Q: The target is a PhiE125 gp8 family phage protein from Aureimonas: MLTIVTPATSKALTTVDAVRGELGLDAADGLLSEFILRASAMVESLCGRSFARERVRETIRARLSGGPILPRRWPVAAIVALTIDGKAVDPVDVSFDEGTFERAGGWGREAVITYDAGYVLPGSAGRTLPYDIERVVVELVKTDWHNRDRDTTIRSHDVDGVASVTYFGSAATFDIITAPLAPYRLPVAL

The starting minibinder is: SIRDIVIKIIQKNRSSDSIKDDDDEYDKAEKIKEEIKEKLGLNDEQAESVFFQAKDIYEDLRK

Modelled complex:
Amino acid sequence: MLTIVTPATSKALTTVDAVRGELGLDAADGLLSEFILRASAMVESLCGRSFARERVRETIRARLSGGPILPRRWPVAAIVALTIDGKAVDPVDVSFDEGTFERAGGWGREAVITYDAGYVLPGSAGRTLPYDIERVVVELVKTDWHNRDRDTTIRSHDVDGVASVTYFGSAATFDIITAPLAPYRLPVAL
Amino acid sequence: SIRDIVIKIIQKNRSSDSIKDDDDEYDKAEKIKEEIKEKLGLNDEQAESVFFQAKDIYEDLRK
Repeated sequence: MLTIVTPATSKALTTVDAVRGELGLDAADGLLSEFILRASAMVESLCGRSFARERVRETIRARLSGGPILPRRWPVAAIVALTIDGKAVDPVDVSFDEGTFERAGGWGREAVITYDAGYVLPGSAGRTLPYDIERVVVELVKTDWHNRDRDTTIRSHDVDGVASVTYFGSAATFDIITAPLAPYRLPVAL
Repeated sequence: SIRDIVIKIIQKNRSSDSIKDDDDEYDKAEKIKEEIKEKLGLNDEQAESVFFQAKDIYEDLRK
């Protein structure tokens, strides 16, 4: 149904230089990349989505009825190619301004859409990742970094659902740090 | 955006006590489709398409 045509080269939602500057470190620590990737993965898990810009191909069949198509990856940045019922179609007539694919001529029985979706991440030219998402990642890294020497054993392994509280000092602190993610989250499934 | 509207409709109906129990799963789905139809100006077939597309997407993301 969905195929990744061009995967992202990185999933890191911030850069080592940004984090190093916030921590007041004179030189990059080799471990910062691991802290960033861990925090980035936590943010993606909390939001239930991938953020990195990728080119994907999606095949949609049946029940189209000429209505809007919901892309599996968002935000959509560009449509690269369109095939309707096995025939190449110029995607110029497809709108994605409202967060769906819309085409006045409809979709036939099968649409194959190749498109770019997700954000250009920090560290690449033309960054589009919202700064409030990056801020959450940076705060998670700073908290993780501050606590790196206090307890390398996971104290919360005994009690499910308390791990984030023990690791970050409190559920209230974790909730405060991650609250800005709310507009970017998906609901739990139907 | 249309995506945001669909997400809000799904969240609203999942959290509501207006739909109950096992038999209510069918009624919940029909209520969601009707709200999609009304809020997005879609016909019955288009609203059903949007509902099933959203269901398929969001079930995959739970993994």

A: All structures and effects described here are computed, with each outcome judged from a predicted interface rather than measured.

Q: What do S1A, F51M and E59R do together? The binder's S1 touches target E98, F51 in helix 3 rests on target L190, and E59 has no lasting partner.

A: Predicted binding is essentially unchanged. A1 still meets E98, while M51 and R59 make no consistent contact. Binder R14 takes over from I7 against target P187. The contact between F51 and L190 seems dispensable in this combination.

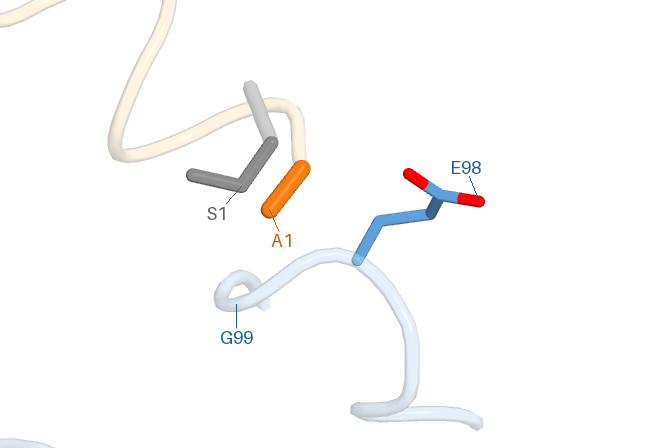
S1A near target E98 and G99, with the old side chain gray, the new one orange and target residues blue. These views use one predicted model apiece and draw its polar contacts as dashes; the text follows the consensus of the predictions, so the two can differ.

Q: And E25A? This glutamate in binder helix 2 has no regular contact with the target.

A: It is expected neither to help nor to hurt. A25 also stays clear, so the lost charge probably matters little, although binder R14 now touches target L190.

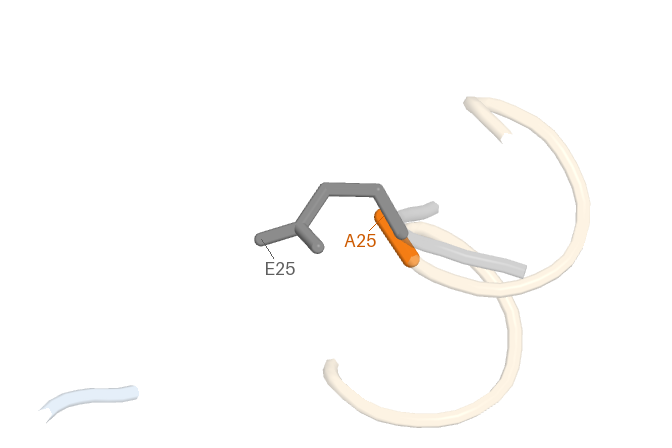
E25A, with no target residue close enough to show.

Q: The next mutant combines K28L and F52W. K28 in helix 2 grazes target L190, and F52 in helix 3 lies against target R63.

A: It ranks level with the parent sequence. Neither new residue holds on to the target. An aromatic ring can stack favorably on arginine, but this pairing appears to contribute little.

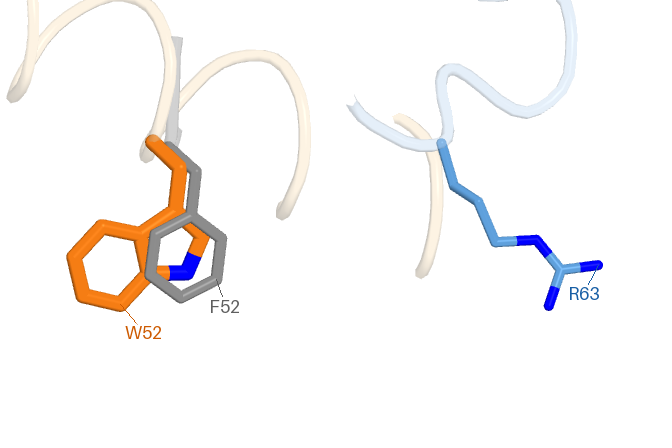
F52W beside target R63.

Q: What about I7L with L42T? I7 in helix 1 touches target P187, and the loop residue L42 touches target P68.

A: The model sees no real difference. L7 keeps the P187 contact, as suits a similar hydrophobic side chain, while the smaller T42 only brushes P68. New contacts from binder R3 to target P71 and binder Q11 to target V188 may compensate.

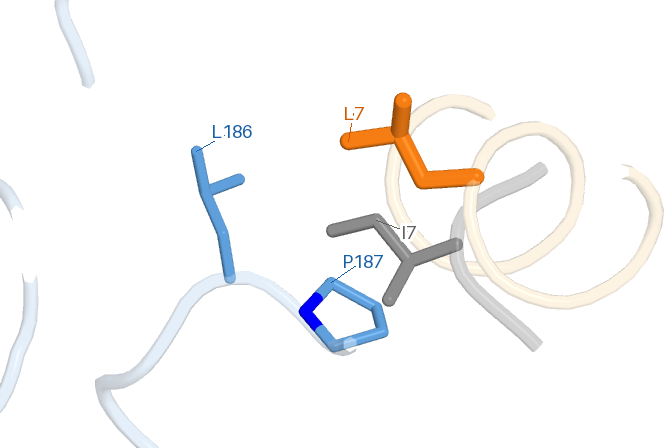
I7L with target L186 and P187.

Q: A54 in helix 3 just reaches target L70 and L190. What happens with A54L?

A: Binding is predicted to stay about the same. L54 settles against L70, but binder I57 loses its contact there, so one hydrophobic contact may simply replace another.

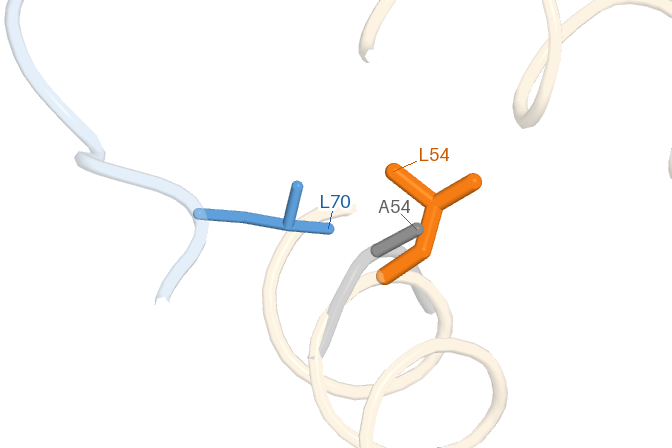
A54L next to target L70.

Q: Binder I10, in helix 1, and F51 both lean on target L190. How do I10V and F51Y fare?

A: The mutant is about as likely to bind as the parent sequence, by the model. Both new residues lose L190, again suggesting that this design depends little on those contacts.

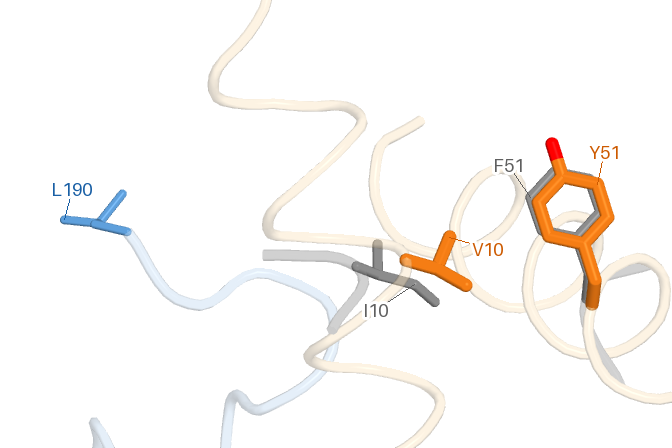
I10V and F51Y with target L190.

Q: What of S1N with D56A? S1 touches target E98, and D56 in helix 3 forms a salt bridge with target R72.

A: The ranking holds steady. N1 makes a backbone hydrogen bond to E98, and binder Y58 and L61 pick up target L190 and G48, respectively. A56 cannot form the salt bridge, but binder D60 still pairs with R72, which may cushion the loss.

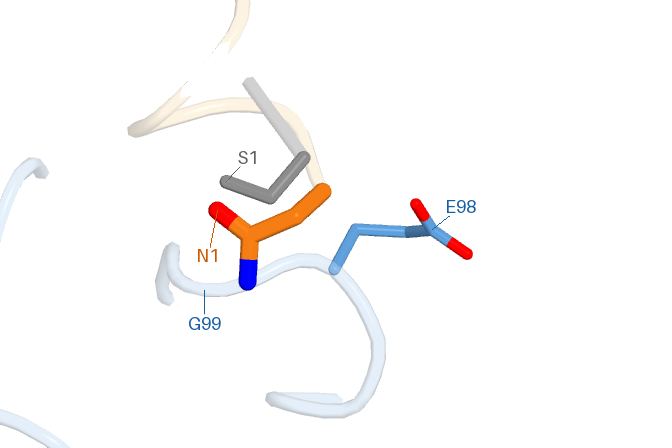
S1N near target E98 and G99.

Q: Q46 in helix 3 lies against the target loop at S65 and G67. What does Q46L do?

A: It is predicted to weaken binding. L46 keeps G67 but loses S65, and binder L42 comes away from target P68. Serine and glycine leave polar groups exposed, which probably suit glutamine better than leucine. The parent sequence remains the starting design.

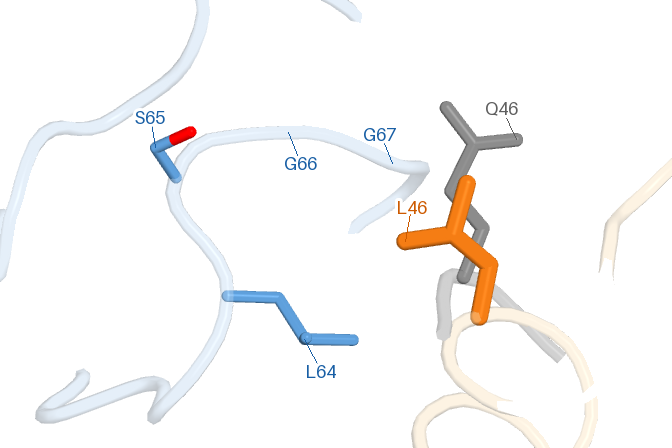
Q46L with the target loop from L64 to G67.

Q: I2 in helix 1 touches target E98 and T100, and its backbone hydrogen-bonds to that of E98. What about I2K?

A: This mutant is predicted to bind more tightly and becomes the parent sequence. K2 preserves the backbone bond and adds a salt bridge to target E102. A long, positive side chain likely suits this acidic patch better than isoleucine.

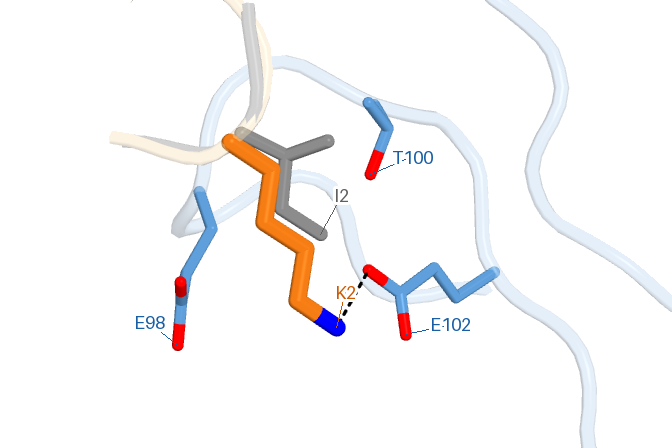
I2K with target E98, T100 and E102.

Q: How about R3M, Q46D and Y58F? R3 in helix 1 hydrogen-bonds to the backbone of target P71 and touches W74 and G99. Q46 now bonds to the backbone of target S65 and touches G67, while Y58 in helix 3 rests on target L186 and P187.

A: Together they leave predicted binding about where it was, and none is kept. M3 gives up the hydrogen bond and lies against target L70 and W74, D46 bonds to S65, and F58 retains the tyrosine's partners. Binder I7 gains target W74, while D56 loses its salt bridge, so gains and losses may cancel.

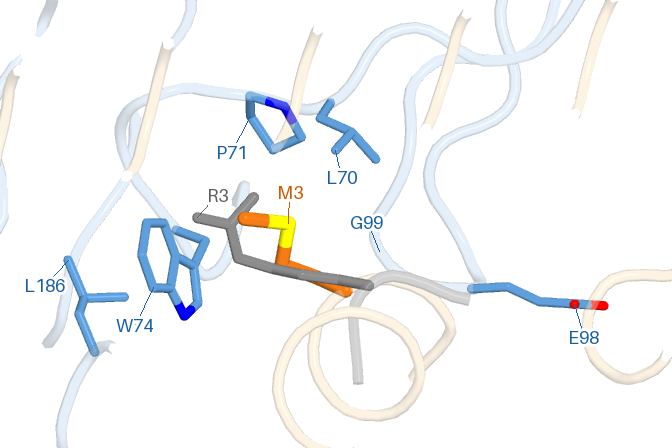
R3M among target L70, P71, W74, E98, G99 and L186.

Q: Binder K2 has a backbone bond to target E98 and a salt bridge to E102. What follows from K2Q?

A: The substitution is expected to hurt, so lysine stays. Q2 keeps the backbone bond and hydrogen-bonds to target T100, but the salt bridge is gone. Since both isoleucine and glutamine rank below lysine, positive charge is the likely advantage.

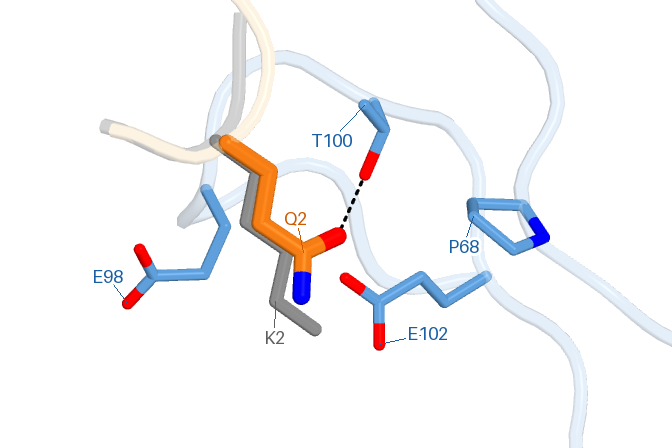
K2Q with target P68, E98, T100 and E102.

Q: Consider R3M, I10F and Q11N, all in helix 1. R3 contacts target P71, W74 and G99, I10 currently has no stable partner, and Q11 touches target P187 and L190.

A: The mutant ranks higher, and all three substitutions enter the parent sequence. M3 nestles among target L70, P71, W74 and T100, F10 reaches P187 and L190, and N11 keeps P187. Binder I7 also gains target W74. Fuller coverage of this hydrophobic surface is a plausible cause, but no single substitution can take the credit, and R3M brought no net gain in its earlier combination.

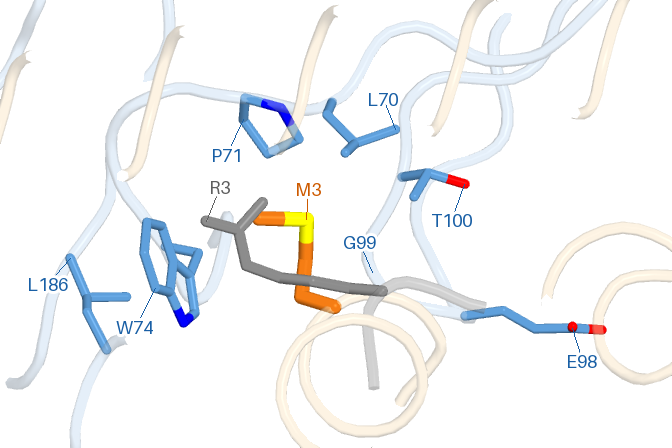
R3M with target L70, P71, W74, E98, G99, T100 and L186.

Q: What about R14N with L61A? R14, in the loop after helix 1, skims target A189 and L190. L61 in helix 3 sits against target W74 and L186.

A: By the model, this mutant is more likely to bind, so both are carried forward. N14 hydrogen-bonds to the backbone of target V188 and touches L190. A61 trades its old partners for target G48, and binder E59 reaches target A189. The short amide may secure the target's C-terminal tail, or the alanine may allow a closer fit; their effects cannot be separated.

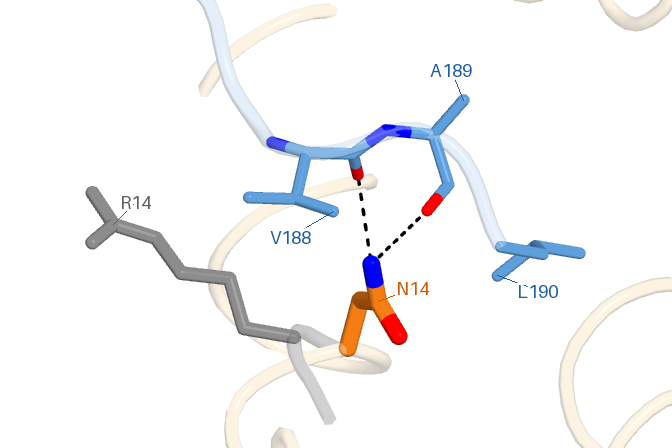
R14N with target V188, A189 and L190.

Q: Binder S1 now only grazes target E98 and G99. What does S1N do alone?

A: No appreciable effect is predicted, and serine stays. N1 makes the same faint contacts, consistent with a chain end that contributes little.

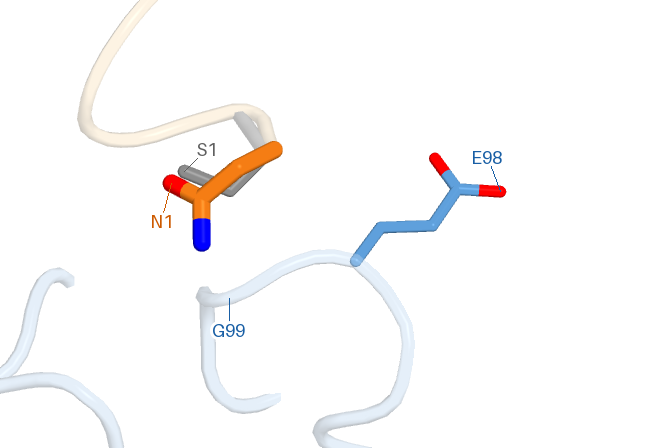
S1N beside target E98 and G99.

Q: Binder A54 lightly touches target L70. What happens with A54K?

A: The mutant is predicted to bind much more weakly and is not kept. K54 reaches target P187 and hydrogen-bonds to the backbone of V188, but binder M3 loses target P71 and T100, and binder E59 loses target A189. Leucine was tolerated here in the starting design, so size alone is an unlikely explanation. A charge in these hydrophobic surroundings probably disturbs the fit, despite the contacts it adds.

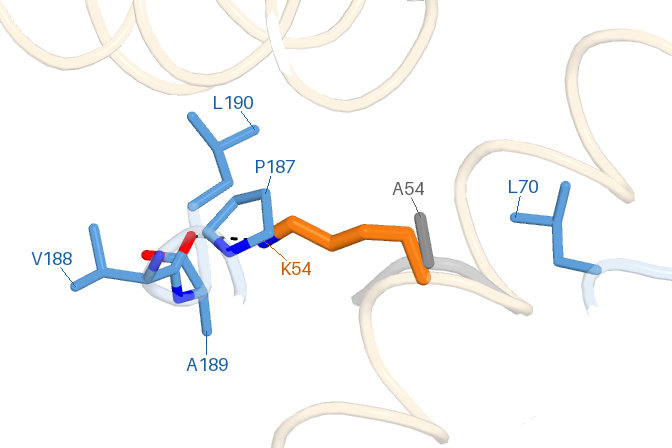
A54K with target L70 and P187 through L190.

Q: Which design is best overall?

A: The one carrying I2K, R3M, I10F, Q11N, R14N and L61A. It ranks far higher than the start, and its interface is predicted with confidence: SKMDIVIKIFNKNNSSDSIKDDDDEYDKAEKIKEEIKEKLGLNDEQAESVFFQAKDIYEDARK

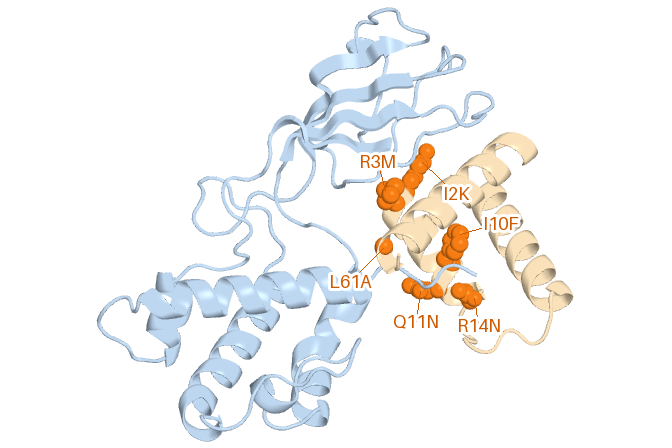
The final complex, with the target pale blue, the binder pale orange and side chains that differ from the start as orange spheres.

Q: What does this target want from a binder?

A: The predictions favor a positive side chain at binder position 2, facing target E98 and E102, and a polar one at 46, beside target S65 and G67. These have the most direct support.

They also favor hydrophobic coverage of target L70, P71, W74, L186 and P187, supplied by binder M3, I7, F10, V50, I57 and Y58. Short amides at 11 and 14 fit along the target's tail, and alanine fits at 61, although these, like M3 and F10, were favored only in combination.

Binder S49 and Q53 hydrogen-bond to the target's backbone at R63, P68 and L70, and binder D60 pairs with target R72. These contacts appear in both the starting and final designs, but no mutant tests them.

Binder positions 1, 25, 28, 51, 52 and 56 look tolerant of the substitutions tried. The predictions argue against losing the charge at 2, placing leucine at 46 and, above all, placing lysine at 54, where a nonpolar side chain fits better.